# Changes to a nanobody against a bAvd-like protein

The target was a bAvd-like domain-containing protein from the Parcubacteria group.

Target sequence, possibly a single domain: MPVFIHLKELYISWHSKFYKFPKTSKFSIGTKIDSLFVYSIEQVSLANITYNIEKLGHIKIALSSIDTLKVFLQIAWELGLVETKHYSELSEKIDVVGKMLGGWYGQTLKQNSPAKAREK

Starting nanobody, numbered sequentially along the chain: QVQLVESGGGLVQAGGSLRLSCAASGATGIMDLMTWFRQAPGKEREFVAAVGEDGDETTYLPSVKGRFTISRDNAKNTVYLQMSSLKPEDTAVYYCGGLLITRTERPVARFYWGQGTQVTVSS

Backbone model:
Amino acid sequence: MPVFIHLKELYISWHSKFYKFPKTSKFSIGTKIDSLFVYSIEQVSLANITYNIEKLGHIKIALSSIDTLKVFLQIAWELGLVETKHYSELSEKIDVVGKMLGGWYGQTLKQNSPAKAREK
Amino acid sequence: QVQLVESGGGLVQAGGSLRLSCAASGATGIMDLMTWFRQAPGKEREFVAAVGEDGDETTYLPSVKGRFTISRDNAKNTVYLQMSSLKPEDTAVYYCGGLLITRTERPVARFYWGQGTQVTVSS
């Protein structure tokens, strides 16, 4: 799934710089950003194995996580923790991921053939 | 224990109107998305309409656009489907659906289905 690959690549790029954060930032904003990346990947993975309409929850949680992640990345950049070039690269790819998730959400919602997911 | 209960179904002549309601009980917050699906005998369940939590984001099955209107009342945690210019092909069991995402540090999503309400459009 393309969105999973994009998220994985983003996380690897982020992680390559995260462990070098000063202690005061690493265990605060750094951990928060790292957790949002991991959570987004988790939710995309769950959406991939979930049937039809029930994917929507996982996709929407991933979208919300990505939006929050972008806010904290901007703050980290303003604090001088993330270099401008790296921030620009991450921000651009996060926007692509957001568009992919939004498209996936809409497609999942509008699917007419049967969301024959098991009714519980 | 969230429950969705549909009402307002019935028998109506072609060209007529019905208003379906679906009340959510047991939810601790506003549903992130509320939907209507329908299933005719021998056919698969199909999407009819959806509305976002703000009430402004609506989506419709093309064949019902202009005839059906989805709306919601968040104070009552209720979604409505106003159906007009009904056709025999609209005959189906109509199911309410709702997506609830918890408002915690680690959100969890649940999608709930109602038991359905029968709509029959006679010619």
């Amino acid at each position: 799934m393309p969105v999973f690959i994009h998220l994985k690549e983003l996380y690897i790029s982020w992680h390559s710089k995260f462990y070098k954060f000063p202690k005061t930032s690493k265990f605060s904003i750094g951990t928060k950003i790292d957790s949002l990346f991991v959570y987004s990947i988790e939710q995309v993975s769950l959406a991939n194995i979930t049937y039809n309409i029930e994917k929507l929850g996982h996709i929407k949680i991933a979208l919300s996580s990505i939006d929050t992640l972008k806010v904290f990345l901007q703050i980290a950049w303003e604090l001088g923790l993330v270099e401008t070039k790296h921030y620009s690269e991450l921000s651009e790819k996060i926007d692509v991921v957001g568009k992919m998730l939004g498209g996936w959400y809409g497609q999942t919602l509008k699917q007419n053939s049967p969301a024959k997911a098991r009714e519980k | 224990q969230v429950q969705l209960v549909e009402s307002g179904g019935g028998l109506v002549q072609a060209g007529g109107s019905l208003r379906l309601s679906c009340a959510a009980s047991g939810a601790t917050g506003i549903m992130d998305l509320m939907t209507w699906f329908r299933q005719a005998p021998g056919k698969e369940r199909e999407f009819v309409a959806a509305v976002g939590e703000d009430g402004d984001e609506t989506t419709y099955l093309p064949s019902v656009k202009g005839r059906f209107t989805i709306s919601r009342d968040n104070a009552k945690n209720t979604v409505y489907l106003q159906m007009s210019s009904l056709k025999p092909e609209d005959t189906a069991v109509y199911y309410c659906g709702g997506l609830l995402i918890t408002r915690t540090e680690r959100p969890v999503a649940r999608f709930y289905w109602g038991q359905g309400t029968q709509v029959t459009v006679s010619s």

All structures and effects on binding described here came from computation, not experiment.

1. L99F enlarged a leucine in the nanobody's CDR3 that lay against target Leu56 and Gly57. The mutant ranked worse than the starting design, which remained the template. Phe99 reached target Ile53 as well, but the nanobody shifted, and its Phe47 and Pro107 came off target Leu109 and Ile61, respectively. The ring probably fitted only at the expense of packing elsewhere.

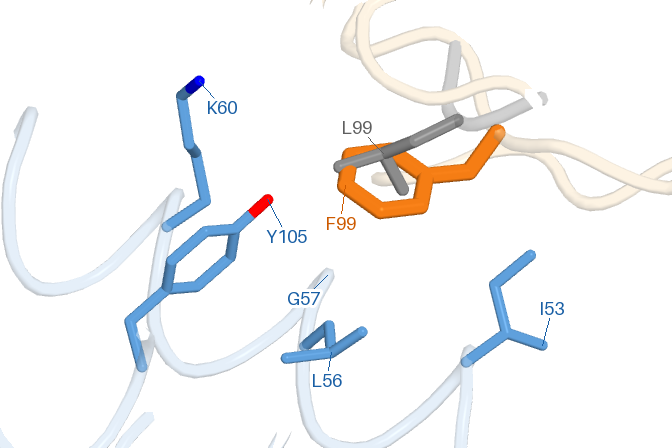
L99F near target Ile53, Leu56 and Gly57, with the old side chain gray, the new one orange and target residues blue. The close-ups each come from a single predicted structure, whose polar contacts are dashed; the text follows the consensus of the predictions, so the two can differ.

2. T35K put a lysine in CDR1, where threonine had only grazed target Leu109. It ranked far worse, and no reliable binding pose emerged. A long, charged side chain was probably hard to accommodate beside this hydrophobic surface.

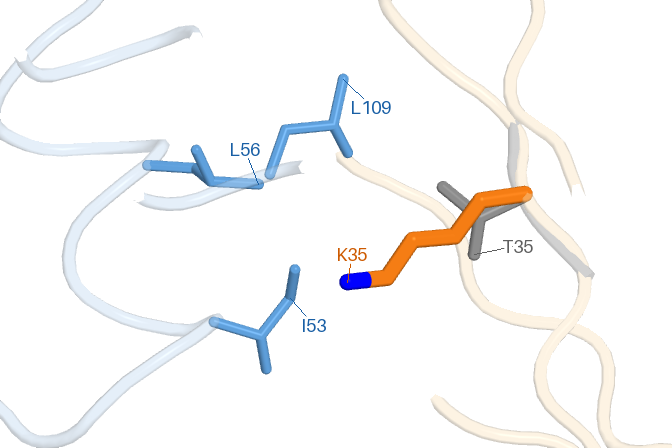
T35K laid onto the template's pose, near target Ile53, Leu56 and Leu109.

3. L33F made an aromatic residue of the CDR1 leucine resting on target Leu109. This mutant ranked far worse and could not be placed with confidence. The rigid ring may have been too bulky for the space leucine filled.

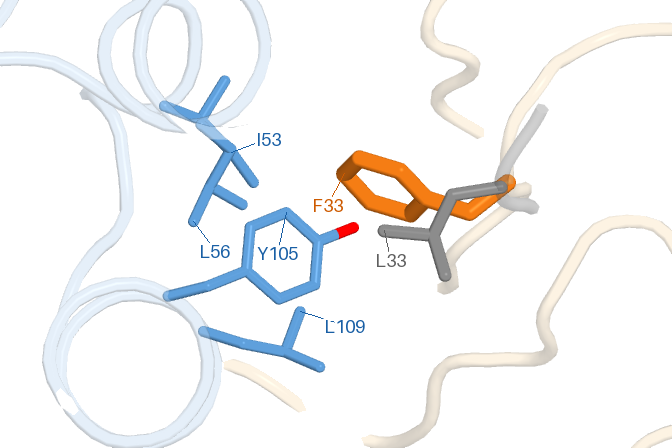
L33F beside target Leu56, Tyr105 and Leu109.

4. L33G removed that same side chain from its place against target Leu109. The result ranked worse, again with an uncertain pose. Since both enlarging and deleting it hurt, Leu33 appeared to supply hydrophobic packing of a suitable size.

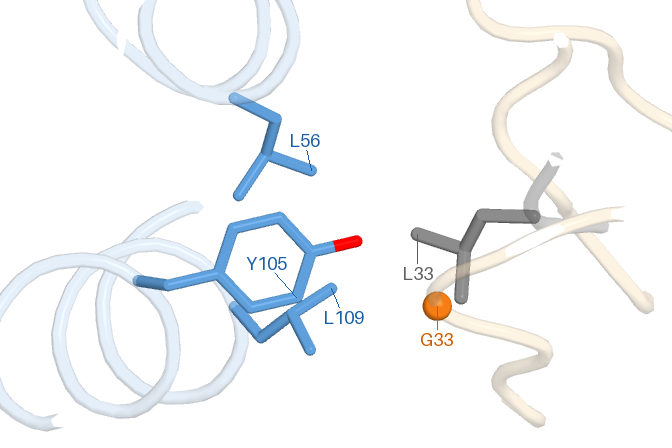
L33G beside target Leu56, Tyr105 and Leu109.

5. P107R replaced a CDR3 proline that touched target Tyr39 and Ile61 and made a backbone hydrogen bond to Tyr39. The ranking hardly moved, so the template stayed. Arg107 kept the Ile61 contact, lost those with Tyr39 and hydrogen-bonded to target Ser64, apparently an even trade.

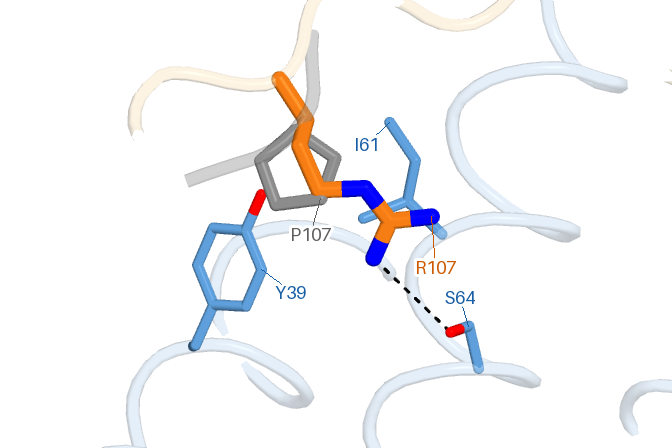
P107R with target Tyr39, Ile61 and Ser64.

6. P107F put an aromatic ring in place of the same proline, next to target Tyr39 and Ile61. It ranked worse. Phe107 retained the packing and the backbone hydrogen bond, so the contacts did not explain the decline.

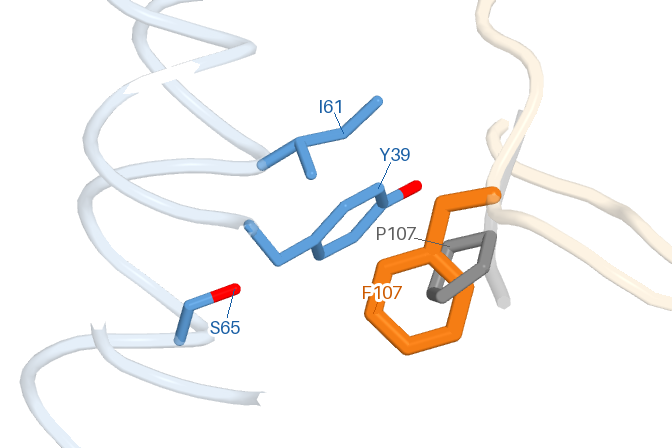
P107F with target Tyr39, Ile61 and Ser65.

7. A109L lengthened the CDR3 alanine that sat on target Gly57. The mutant ranked far worse, with no dependable pose. Glycine leaves a helix surface open to close approach, and leucine probably projected too far to allow it.

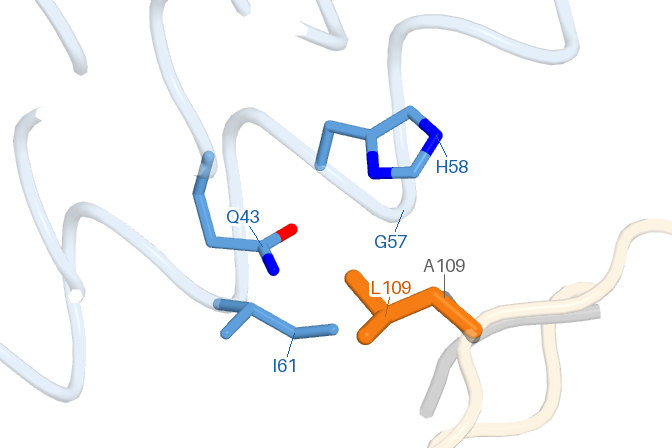
A109L laid onto the template's pose, near target Gly57, His58 and Ile61.

8. T59D introduced an acid in CDR2, where threonine had brushed target Lys110. This one ranked better and became the template. Asp59 formed a salt bridge with Lys110, and nanobody Phe111 gained contact with target Leu56. Aspartate seemed to suit this spot beside a lysine better than threonine, though the gain need not have come from charge alone.

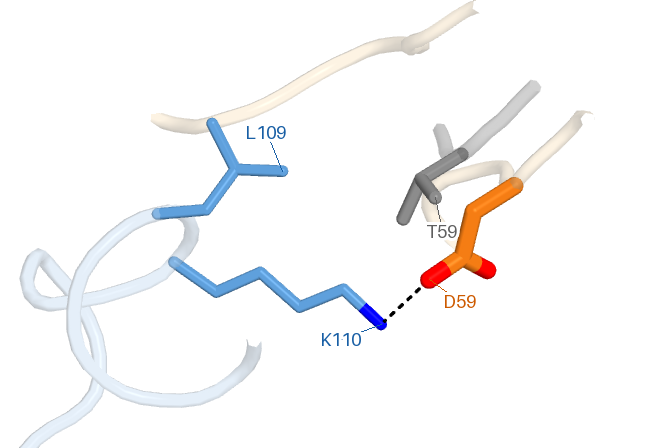
T59D next to target Leu109 and Lys110.

9. A109M exchanged the alanine over target Gly57 for a flexible, unbranched side chain. It ranked far worse than the new template and gave no convincing pose. As with leucine, the likely problem was length, which flexibility did not relieve.

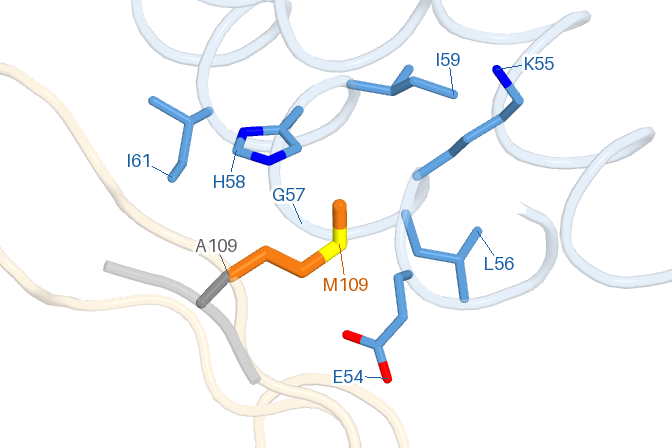
A109M laid onto the template's pose, along the target helix around Gly57.

10. F111W enlarged the CDR3 ring that covered target Ile53 and Leu56. The mutant ranked worse. Trp111 kept those contacts, touched target Glu54 and hydrogen-bonded to the Ile53 backbone, while nanobody Ala50 met target Leu109. However, nanobody Leu33 lost target Leu109 and Leu99 lost target Leu56, suggesting that the larger ring disturbed more useful packing than it added.

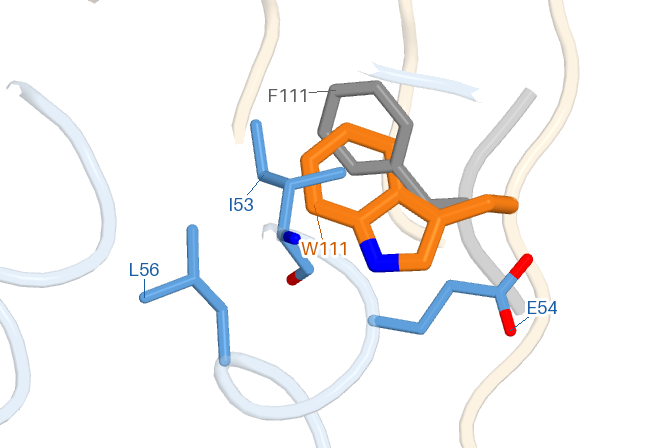
F111W against target Ile53, Glu54 and Leu56.

11. L33F came up again, now in the Asp59 template, where Leu33 touched target Tyr105 as well as Leu109. Once more it ranked far worse. The pose was unresolved, and the change in CDR2 had apparently made no room for a ring.

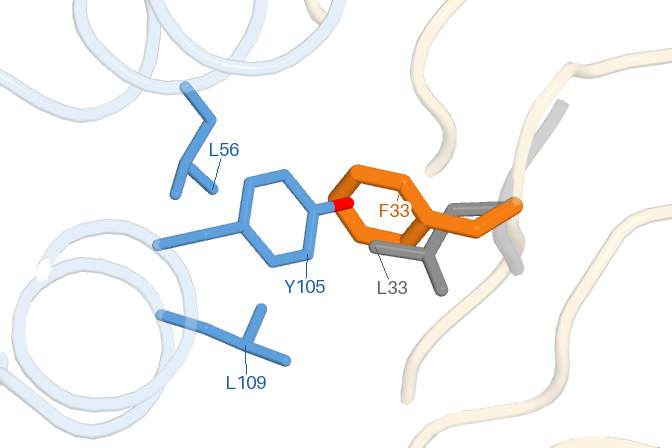
L33F near target Leu56, Tyr105 and Leu109.

12. A109P substituted proline for the alanine on target Gly57. The mutant ranked better and was carried forward. Pro109 stayed on Gly57 and also reached target His58 and Ile61, although nanobody Pro107 stopped packing against target Tyr39. Proline's compact ring probably widened the contact without projecting as leucine or methionine would, and it may have stiffened the loop.

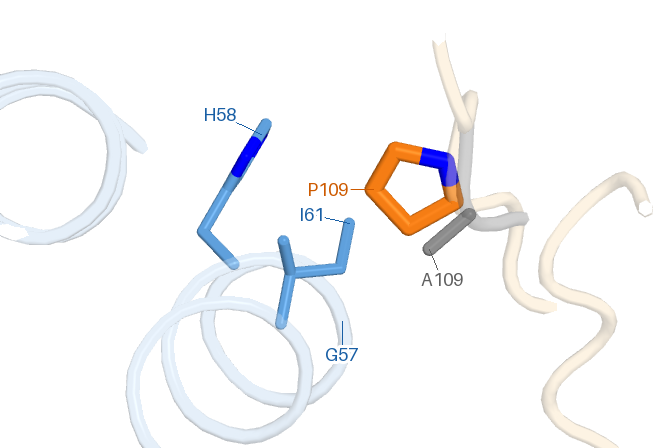
A109P against target Gly57, His58 and Ile61.

13. L33F+F111V enlarged the leucine on target Leu109 and shrank the phenylalanine on target Ile53 and Leu56. Together they ranked far worse, leaving no trustworthy pose. L33F had done similar damage alone, so the effect of Val111 could not be judged, beyond its failure to compensate.

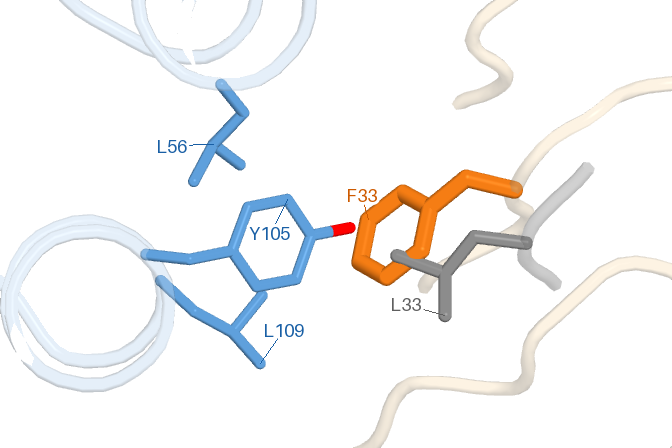
The L33F change with target Leu56, Tyr105 and Leu109.

14. A50K+P109A placed lysine at a CDR2 alanine that scarcely reached target Leu109, and reverted the proline lying on target Gly57, His58 and Ile61. The pair ranked worse. Lys50 leaned on target Leu109, while nanobody Ala109 held only Gly57. Undoing the favorable proline could account for the drop, leaving the lysine's own effect unknown.

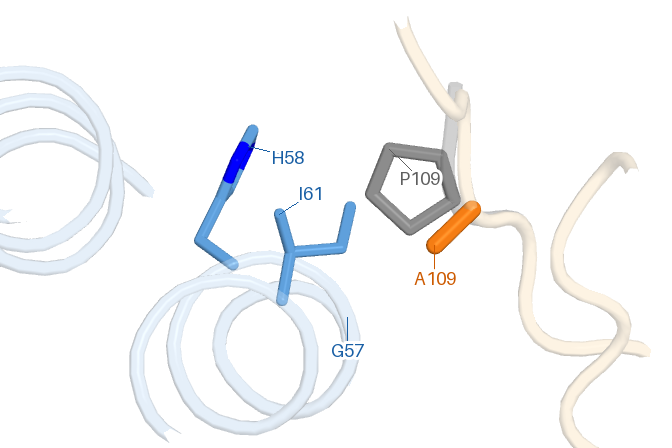
The P109A change with target Gly57, His58 and Ile61.

15. T35A+G52E trimmed the threonine at the edge of target Leu109 and put an acid at a CDR2 glycine that had no consistent target contact. This mutant ranked better and took over as the template. Glu52 made a salt bridge with target Lys60 and both hydrogen-bonded to and lay against target Tyr105, whereas Ala35 had no steady partner. Nanobody Leu33 and Asp59 gained packing with target Tyr105 and Lys110, respectively, and framework Phe37 lost target Leu109. The glutamate's contacts offered a plausible explanation, but neither change was tested alone.

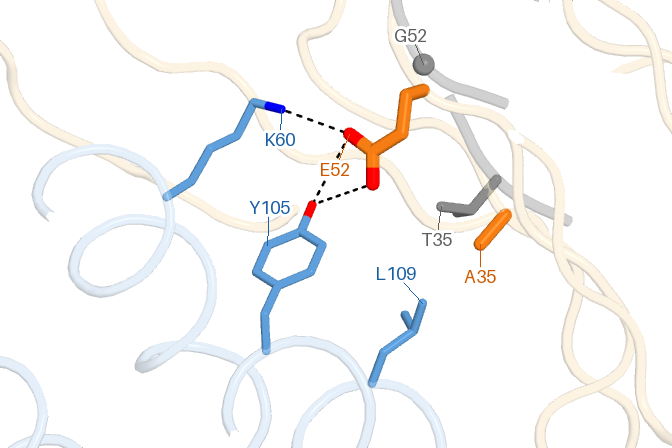
T35A+G52E with target Lys60, Tyr105 and Leu109.

16. P107Q changed a proline that by now only skimmed target Tyr39 and Ile61. It ranked about level with the template and was not kept. Gln107 rested on Ile61 and nanobody Glu53 formed a salt bridge with target Lys60, while nanobody Asp59 lost its packing against target Lys110. As with arginine, a flexible polar residue seemed acceptable here without being an advantage.

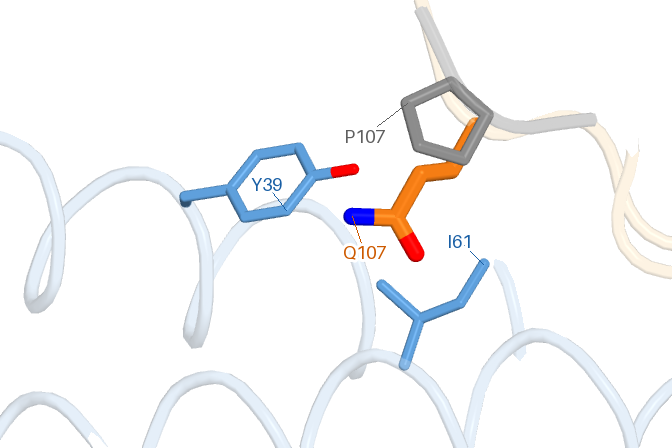
P107Q beside target Tyr39 and Ile61.

17. D59P replaced the aspartate that lay along target Lys110 and paired with its charge. The ranking was essentially unchanged, and Asp59 stayed. Pro59 made only glancing contact with target Leu109 and Lys110, while nanobody Ala50 settled against Leu109. The salt bridge thus looked dispensable in this template. New packing may have offset its loss, or part of the earlier gain may have come from removing threonine.

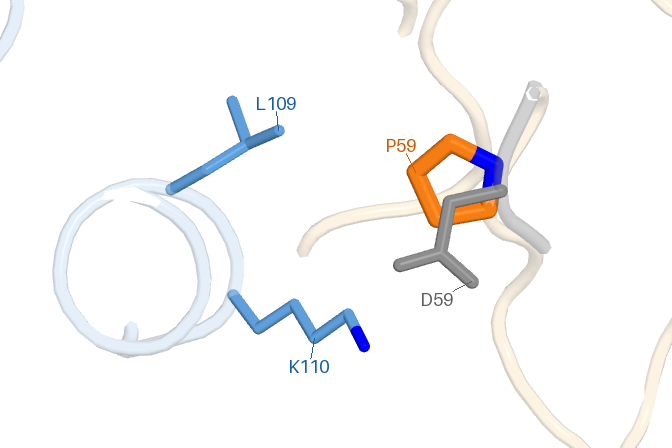
D59P next to target Leu109 and Lys110.

18. I101F put a ring at the CDR3 isoleucine that contacted target Lys60 and Ile61. The mutant ranked about the same and was not adopted. Phe101 held those contacts and added target Gly57. Nanobody Asp32 formed a salt bridge with target Lys60, and nanobody Arg106 formed one with target Glu42 and touched target Tyr39. Lost packing, of nanobody Asp59 on target Lys110 and nanobody Leu99 on target Leu56, may have cancelled these gains.

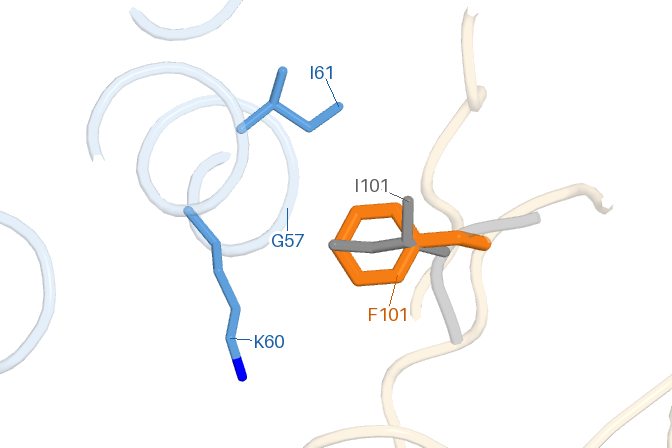
I101F against target Gly57, Lys60 and Ile61.

The best design was mutant 15, carrying T35A+G52E+T59D+A109P. It ranked far better than the starting nanobody, and its interface was predicted with confidence.

Final sequence: QVQLVESGGGLVQAGGSLRLSCAASGATGIMDLMAWFRQAPGKEREFVAAVEEDGDETDYLPSVKGRFTISRDNAKNTVYLQMSSLKPEDTAVYYCGGLLITRTERPVPRFYWGQGTQVTVSS

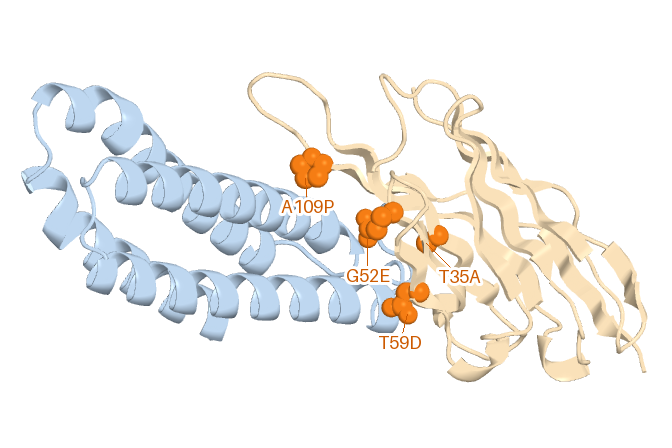
The whole final complex, with the target pale blue, the nanobody pale orange and the side chains changed from the start as orange spheres.

For this target, the predictions favored close-fitting hydrophobic side chains on its helices. The nanobody's Leu33 covered target Tyr105 and Leu109, and its Phe47 met target Leu109 and Lys110. In CDR3, Leu99 lay on target Leu56 and Gly57, Phe111 on target Ile53 and Leu56, and Ile101 on target Lys60 and Ile61. Nanobody position 109, over target Gly57, called for a compact residue, with proline preferred to alanine.

Around that core, the favored design set acids against the target's lysines: Glu52, introduced together with Ala35, faced Lys60, and Asp59 faced Lys110, although proline served about as well there. The nanobody also tolerated phenylalanine at 101 and arginine or glutamine at 107. The predictions argued against enlarging its Leu33, Leu99 or Phe111, and against glycine at 33, lysine at 35, phenylalanine at 107 and long side chains at 109. Added bulk tended not to improve predicted binding when it displaced packing already in place.